The binder covers a patch of helices and connecting loops on a DUF3775 domain-containing protein from Rhodobacterales, a surface that mixes acidic, aromatic and small residues. The binder is a 121-residue nanobody, numbered sequentially along its chain. All structures and outcomes described here come from computational prediction, and none is a laboratory measurement.

Target sequence: MLAISSDKIAEVIILARELDRAENELDGFVNQLTGEEQIALVAVFWIGRGSFDASELAEAQQTAAREATTPTASYLKGSPHLADHLESGMEALGLNPTDAEEDLL

Starting nanobody: QVQLVESGGGLVQAGGSLRLSCAASGFTFSSYAAHWYRQAPGKEREWVAAISVSRGSTHYADSVKGRFTISRDNAKNTVYLQMNSLKPEDTAVYYCNVVPRVGSSYGGDYWGQGTQVTVSS

Modelled complex:
């Protein structure tokens, strides 16, 4: 069960693609997410990155909760190609990142 | 001691095929996800493909879906990129990259030096 909505993941994707102009907005958006939403966001990123398969969503979330030593926004901003991996993670979980991103524009 | 060495690049005509290899040493390769990236002259580096730590799940950028296949051989500590139906826009330096299953800090990934792929029309 994924605690974060597709719309919220899509917002992060849009902000991440313009990080040079939207860094403060990305920080604010991620920091306002609940702890469970932040954990879910990291898990989607890790699935898209290939660190976990989609079938391992629960384990990825448990690992993110257990290993949280850096603020989520700081961790994600330092991760190369965040937007691409979030999109791949959404697709692997059966979500449609293009539709969610289009609805926000 | 960590090394990633790409090979298999070269000059090929459009429509042709190449297979890139990335040999890894100095770490437990099977615990890392592996990626291919590319960078064309005057462009930003772009992600191409990923293969997961477990079970061999694969992901591809839209521009290469159906033409490129990433695979890994953990016994040989090697990740591959099979590139078919090559186009001039695939011309780039291709880099392999590995990332840990769970990173305890930023920058826990490793990068190769790259191999040139040139696709002529």
């Amino acid at each position: 069960m994924l605690a974060i909505s597709s719309d919220k993941i899509a917002e992060v994707i849009i902000l991440a693609r313009e990080l040079d102009r939207a860094e403060n907005e990305l920080d604010g958006f991620v920091n306002q997410l609940t702890g469970e939403e932040q954990i879910a966001l990291v898990a989607v990123f890790w699935i898209g990155r290939g660190s976990f398969d989609a079938s391992e969503l629960a384990e990825a979330q448990q690992t993110a909760a257990r290993e949280a030593t850096t603020p989520t926004a700081s961790y994600l901003k330092g991760s190369p190609h965040l937007a691409d991996h979030l999109e791949s993670g959404m697709e692997a979980l059966g979500l449609n990142p293009t539709d969610a991103e289009e609805d926000l524009l | 001691q960590v090394q990633l060495v790409e090979s298999g690049g070269g000059l090929v005509q459009a429509g042709g095929s190449l297979r890139l290899s990335c040999a890894a040493s100095g770490f437990t390769f099977s615990s890392y996800a592996a990626h291919w990236y590319r960078q064309a002259p005057g462009k930003e580096r772009e992600w191409v493909a990923a293969i997961s730590v477990s079970r061999g799940s694969t992901h591809y950028a839209d521009s290469v879906k159906g033409r490129f296949t990433i695979s890994r051989d953990n016994a040989k500590n090697t990740v591959y990129l099979q590139m078919n139906s090559l186009k001039p826009e695939d011309t780039a330096v291709y880099y392999c990259n590995v990332v840990p299953r769970v990173g305890s800090s930023y920058g826990g990934d490793y990068w190769g030096q790259g191999t040139q792929v040139t696709v002529s029309s």

Each variant introduces one or more swaps into the working design, the best binder up to that point, and is compared with it.

## Variant 1: positions 35 and 102

The pair p.His35Arg/p.Val102Ile is predicted to destabilize the complex severely. In the starting design, His35 lies against target Arg49 and hydrogen bonds to its backbone, while Val102 rests on target Thr63. The variant cannot be placed reliably. Charge repulsion between the new arginine and target Arg49 is plausible, but the two swaps cannot be separated.

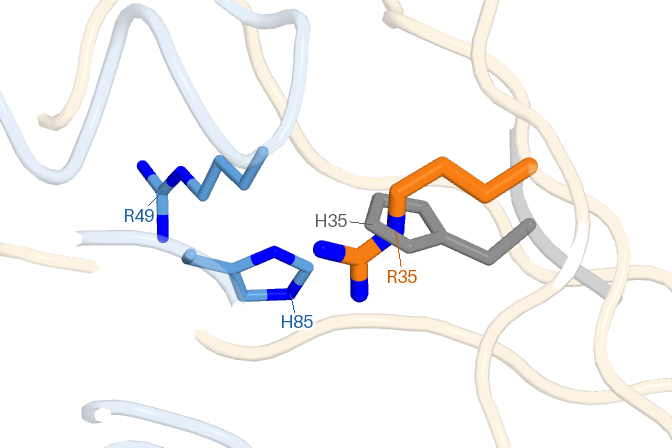
Binder swap p.His35Arg near target Arg49 and His85, with the old side chain gray, the new one orange and target residues blue. Only one of the repeated predictions is pictured each time, with dashes for its possible hydrogen bonds; a bond that most other predictions lack is treated as absent in the text.

## Variant 2: positions 52 and 59

With p.Ser52Thr/p.His59Pro, the design is strongly disfavored by the calculation. Binder Ser52 sits against target Gly50 and hydrogen bonds to Asp53, and binder His59 touches target Ser88. No dependable binding mode emerges. Threonine's extra methyl group could crowd the site, or proline could distort the binder's strand.

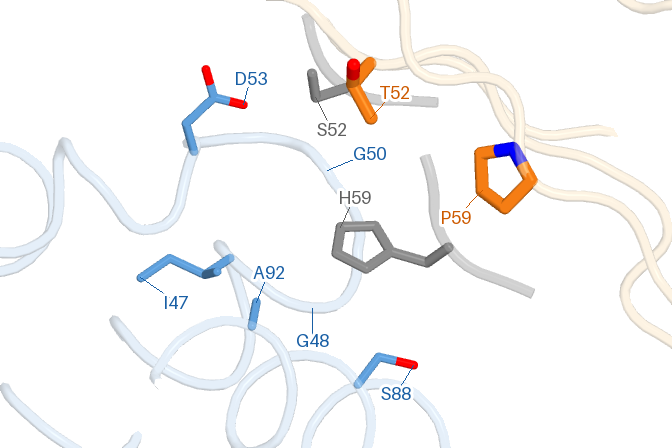
Binder swaps p.Ser52Thr/p.His59Pro with target Gly50, Asp53, Ser88 and Ala92.

## Variant 3: histidine at 52

On its own, p.Ser52His is predicted to destabilize the complex. The resulting pose is too uncertain to interpret. An imidazole ring may fit poorly where serine's short hydroxyl side chain lies between target Gly50 and Asp53.

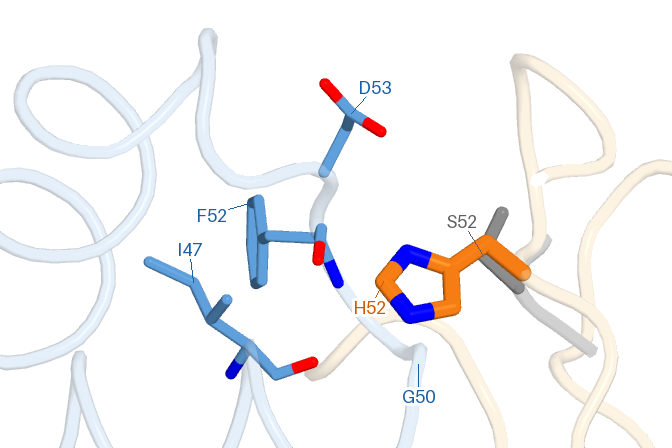
Binder swap p.Ser52His with target Ile47, Gly50, Phe52 and Asp53.

## Variant 4: asparagine at 52

The swap p.Ser52Asn is heavily disfavored, again without a trustworthy pose. Asparagine can donate a hydrogen bond, so polarity alone appears insufficient. Serine's small size and geometry probably matter beside target Gly50 and Asp53.

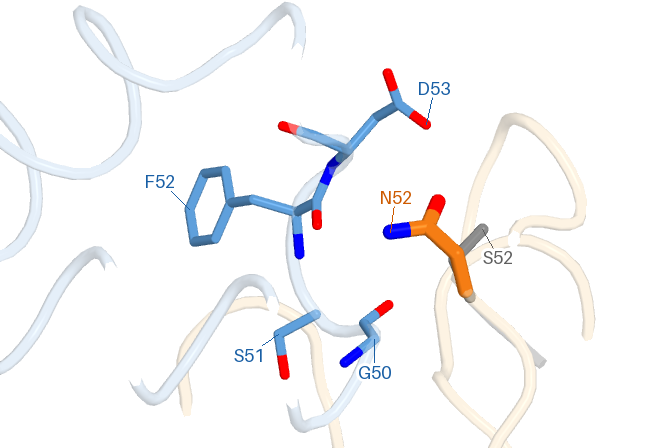
Binder swap p.Ser52Asn with target Gly50, Ser51, Phe52 and Asp53.

## Variant 5: glutamine at 101

Introducing p.Arg101Gln is predicted to destabilize the complex greatly. Arg101, in CDR3, forms salt bridges with target Glu56 and Glu59, leans on Phe52 and hydrogen bonds through its backbone to Ser51. The variant yields no reliable arrangement, likely because the shorter, neutral glutamine cannot complement this acidic patch.

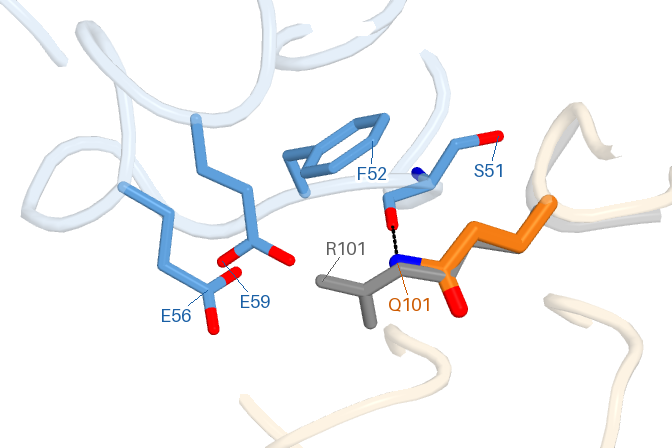
Binder swap p.Arg101Gln with target Ser51, Phe52, Glu56 and Glu59.

## Variant 6: glycine at 31

The calculation disfavors p.Ser31Gly. Neither residue makes a lasting target contact from this CDR1 position, yet binder Tyr106 loses its hydrogen bonds to the backbone of target Ser74 and Tyr75. Added loop flexibility is a possible cause, though no direct contact explains the change.

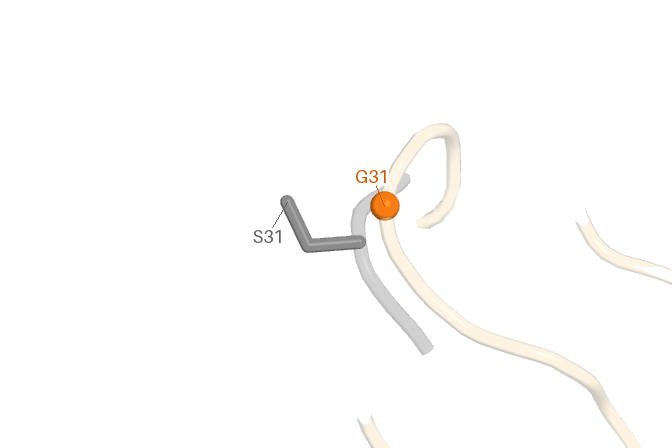
Binder swap p.Ser31Gly, with no target residue near enough to be drawn.

## Variant 7: asparagine at 54

The swap p.Ser54Asn is predicted to stabilize the complex and enters the working design. Ser54, in CDR2, hydrogen bonds to target Asp53, whereas the longer asparagine reaches target Glu56. Binder Arg55 now settles against Asp53 and bonds to it through the backbone. Spreading contacts over both acidic residues seems to outweigh the loss of binder Tyr106's packing and hydrogen bond with target Tyr75.

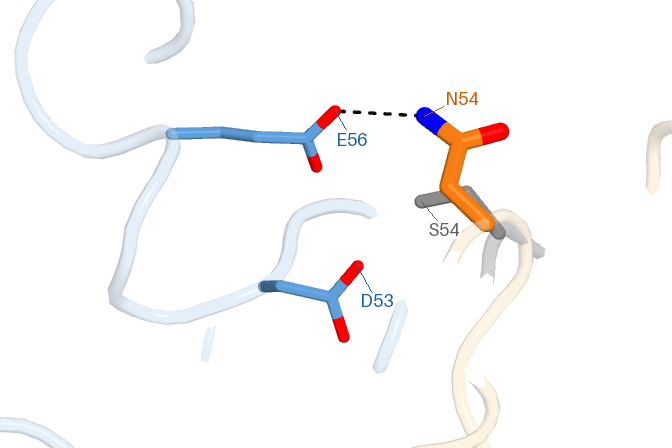
Binder swap p.Ser54Asn with target Asp53 and Glu56.

## Variant 8: arginine at 56

Adding p.Gly56Arg is predicted to destabilize the complex. Glycine only grazes target Asp53, while arginine forms salt bridges with Asp53 and Glu56, and binder Pro100 gains a backbone hydrogen bond to target Arg49. However, binder Asn54 shifts from Glu56 to Asp53, and binder Arg55 lets go of Asp53. The new charge pairs apparently displace a better arrangement.

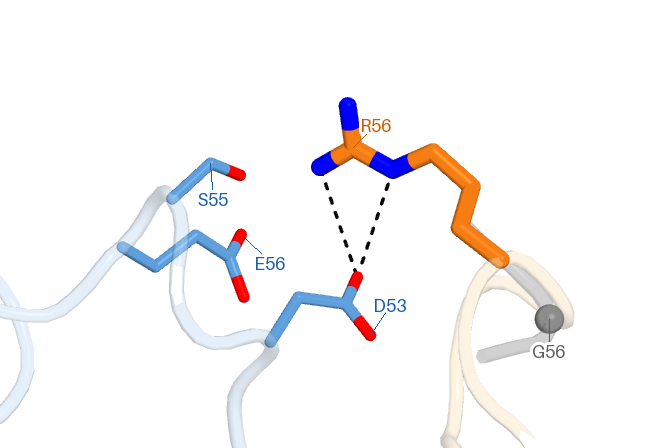
Binder swap p.Gly56Arg with target Asp53, Ser55 and Glu56.

## Variant 9: valine at 50

The variant carrying p.Ala50Val is disfavored. Alanine is in marginal contact with target Gly48 and Arg49, and valine merely extends this to Gly50. Elsewhere, binder His59 gains packing on target Ala92, and binder Tyr106 on target Tyr75. These contacts do not account for the decline.

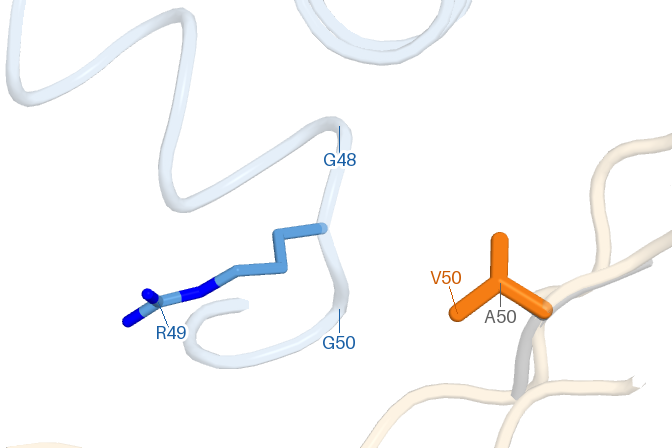
Binder swap p.Ala50Val with target Gly48, Arg49 and Gly50.

## Variant 10: serine at 102

The calculation favors p.Val102Ser, which joins Asn54 in the working design. Valine's packing on target Thr63 gives way to light contact with Trp46, Arg49 and Glu67, and framework Tyr37 gains a hydrogen bond to target His85. A small polar residue may suit these charged neighbors better, although its own contacts are too faint to establish that.

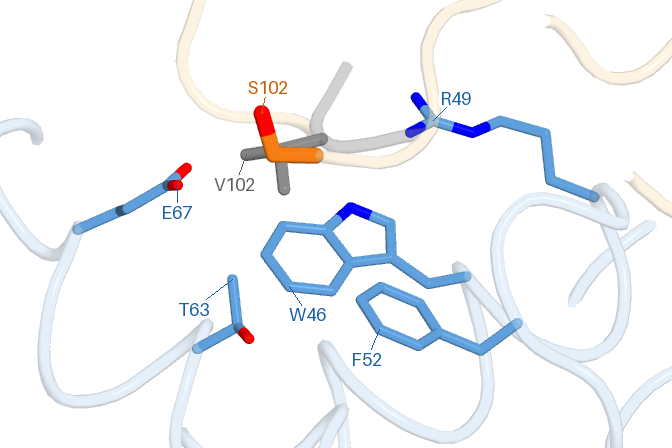
Binder swap p.Val102Ser with target Trp46, Arg49, Thr63 and Glu67.

## Variant 11: isoleucine at 57

With p.Ser57Ile, the complex is predicted to be much less stable. Serine hydrogen bonds to target Asp53, which isoleucine only brushes, and binder Arg55 loses a hydrogen bond to target Ser55. Replacing a hydroxyl with hydrocarbon probably leaves the aspartate less well satisfied and unsettles the loop.

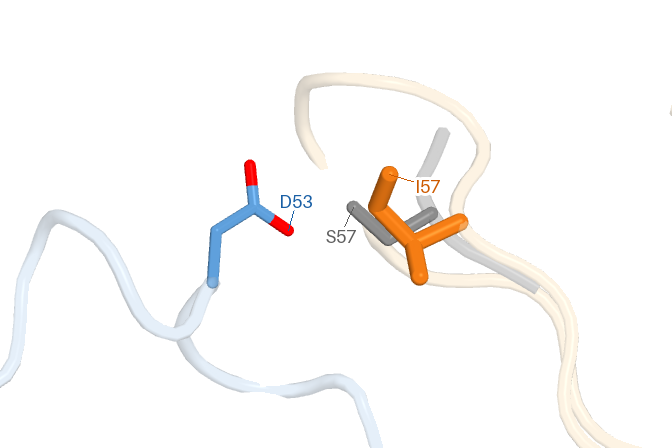
Binder swap p.Ser57Ile beside target Asp53.

## Variant 12: threonine at 104

The swap p.Ser104Thr leaves predicted stability essentially unchanged and is not retained at this step. Serine skims target Glu67 and Tyr75, and threonine skims only Glu67. The extra methyl group appears to find little to engage.

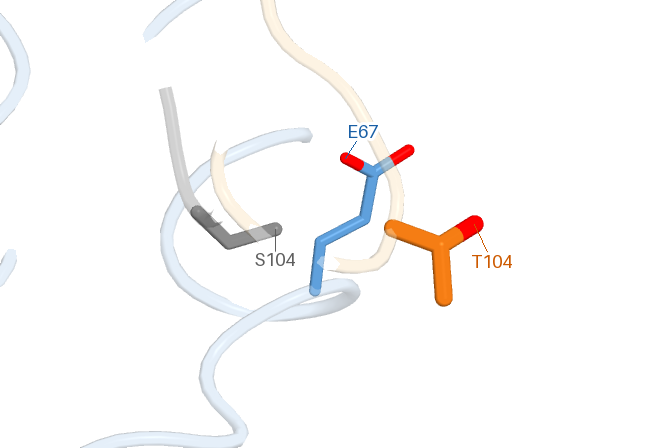
Binder swap p.Ser104Thr near target Glu67, with the old binder superimposed on the new pose.

## Variant 13: leucine at 103

For p.Gly103Leu, the calculation is about neutral, so glycine stays. Glycine lies loosely near target Trp46, Arg49, Glu67 and Tyr75. Leucine packs against Trp46, Glu67 and Tyr75 and makes a backbone hydrogen bond to Glu67, while binder Arg101 gains contact with target Ser51. There is evidently room here, but filling it brings no predicted benefit.

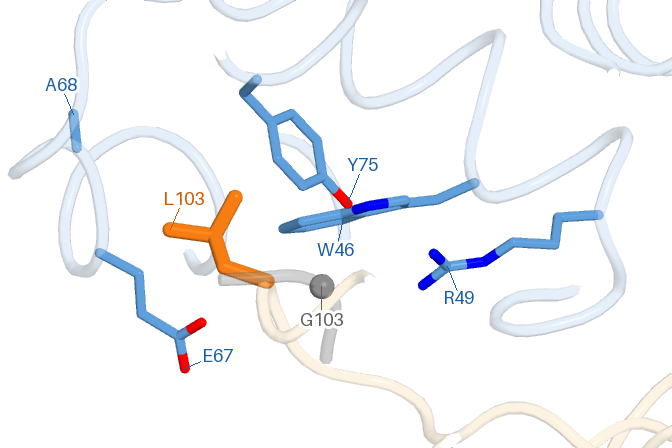
Binder swap p.Gly103Leu with target Trp46, Arg49, Glu67 and Tyr75.

## Variant 14: tyrosine at 56

The swap p.Gly56Tyr is predicted to destabilize the complex. Tyrosine lies against target Asp53, which glycine hardly reaches, but binder Arg55 loses its contacts with both Asp53 and Ser55 of the target. Arginine at position 56 also dislodges this neighbor, suggesting that glycine supplies the space or backbone shape the turn needs.

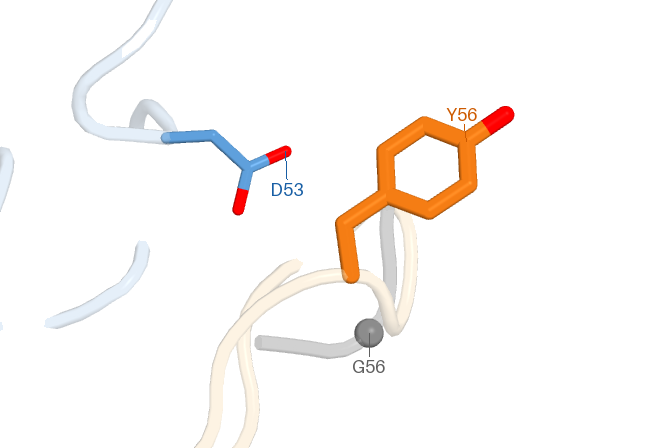
Binder swap p.Gly56Tyr beside target Asp53.

## Variant 15: positions 35 and 104

Together, p.His35Leu/p.Ser104Thr are favored by the calculation, and both enter the working design. Leucine gives up histidine's hydrogen bond to the backbone of target Arg49 but keeps the packing, perhaps suiting the hydrocarbon part of that arginine. Threonine now rests on target Tyr75, and binder His59 trades packing for a hydrogen bond with target Ser88. Since Thr104 alone is neutral, the gain probably involves Leu35, either independently or in combination.

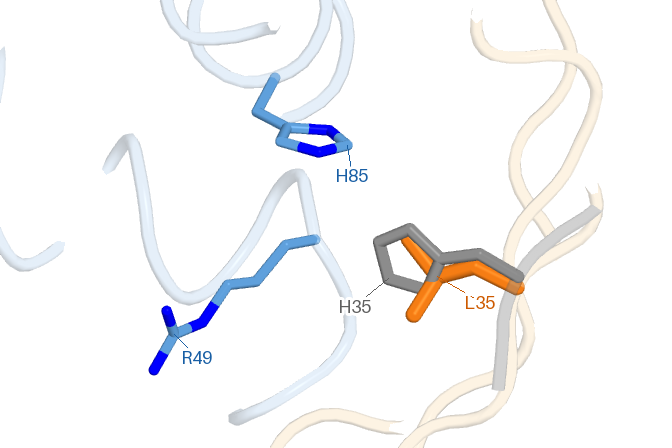
Binder swap p.His35Leu with target Arg49 and His85.

## Variant 16: positions 56 and 57

The combination p.Gly56Lys/p.Ser57Tyr is predicted to destabilize the complex sharply, and its pose is unresolved. It removes both the turn's glycine and the serine that bonds to target Asp53. Other swaps at each position are also disfavored, so either could be responsible.

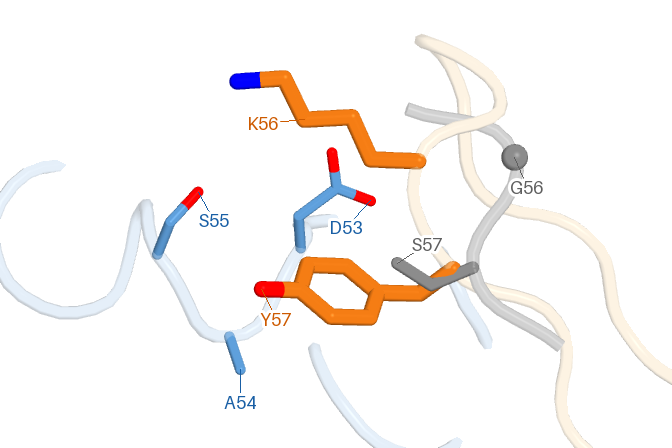
Binder swaps p.Gly56Lys/p.Ser57Tyr with target Asp53, Ala54 and Ser55.

## Variant 17: asparagine at 106

With p.Tyr106Asn, predicted stability holds roughly level, and tyrosine is kept. Tyrosine lies on target Tyr75 and Gly78 and hydrogen bonds to the Tyr75 backbone. Asparagine instead bonds to the Gly78 backbone and touches Ser79 and Pro80. One set of contacts seems to substitute for the other.

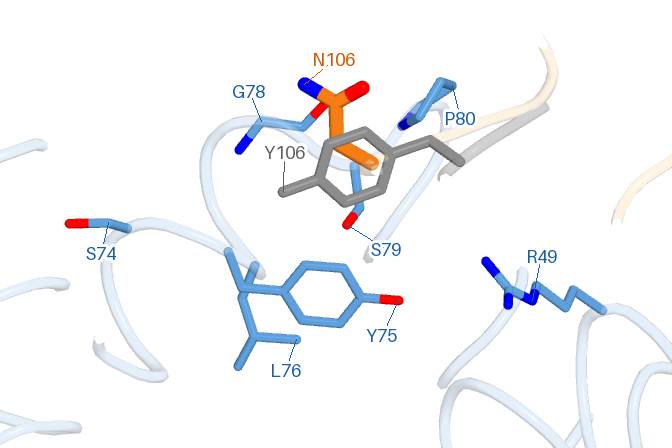
Binder swap p.Tyr106Asn with target Tyr75, Gly78, Ser79 and Pro80.

## Variant 18: positions 52 and 59

The pair p.Ser52His/p.His59Phe is strongly disfavored. Histidine retains serine's contact with target Gly50, adds packing on Phe52 and Asp53, and hydrogen bonds to Glu56 and the Asp53 backbone. Phenylalanine replaces the hydrogen bond to target Ser88 with packing on Gly48, Ser88 and Ala92. Meanwhile, binder Val53 leaves target Ser51, and binder Asn54 and Arg55 lose their hydrogen bonds to target Glu56 and Asp53, respectively. Disruption of CDR2 by His52 would fit variant 3, but Phe59 may also contribute.

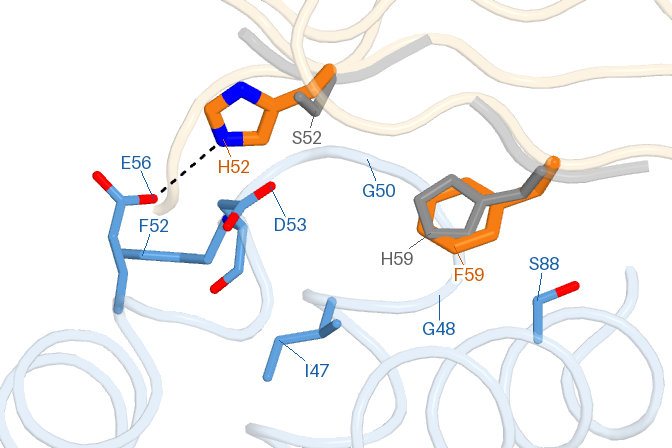
Binder swaps p.Ser52His/p.His59Phe with target Gly50, Asp53, Glu56 and Ser88.

## The resulting design

The best design is variant 15, carrying p.His35Leu/p.Ser54Asn/p.Val102Ser/p.Ser104Thr. It is strongly favored over the starting nanobody, and its interface is predicted with confidence.

Final nanobody: QVQLVESGGGLVQAGGSLRLSCAASGFTFSSYAALWYRQAPGKEREWVAAISVNRGSTHYADSVKGRFTISRDNAKNTVYLQMNSLKPEDTAVYYCNVVPRSGTSYGGDYWGQGTQVTVSS

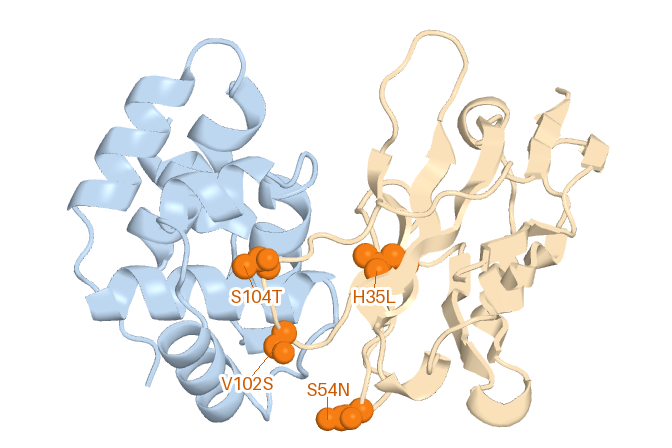
The final complex, with the target pale blue, the binder pale orange and side chains that differ from the start as orange spheres.

## What the predictions favor

The predictions favor a binder that meets the target's Gly50–Glu59 stretch with compact polar side chains and a well-placed positive charge. In CDR2, this means serines at 52 and 57 for target Asp53, asparagine at 54 for target Glu56, and glycine at 56, which appears to let binder Arg55 engage the target. Binder Val53 pairs backbone to backbone with target Gly50. In CDR3, arginine is preferred at 101, bridging target Glu56 and Glu59.

Around this center, binder Leu35 and Val99 pack on target Arg49. Small residues serve at binder positions 102 to 104: in the final model, Ser102 and the Gly103 backbone hydrogen bond to target Glu67, and Thr104 contacts target Tyr75. Position 103 also tolerates leucine, and 106 accepts tyrosine or asparagine. Framework Tyr37, Trp47 and Lys65 meet target His81, Asp84/His85 and Glu91, respectively, though no variant tests them.

The swaps to avoid are larger side chains at binder positions 50, 52, 56 and 57, loss of the charge at 101, and glycine at 31. Extra contacts bring no predicted advantage when they displace the hydrogen bonds CDR2 already makes with target Asp53 and Glu56.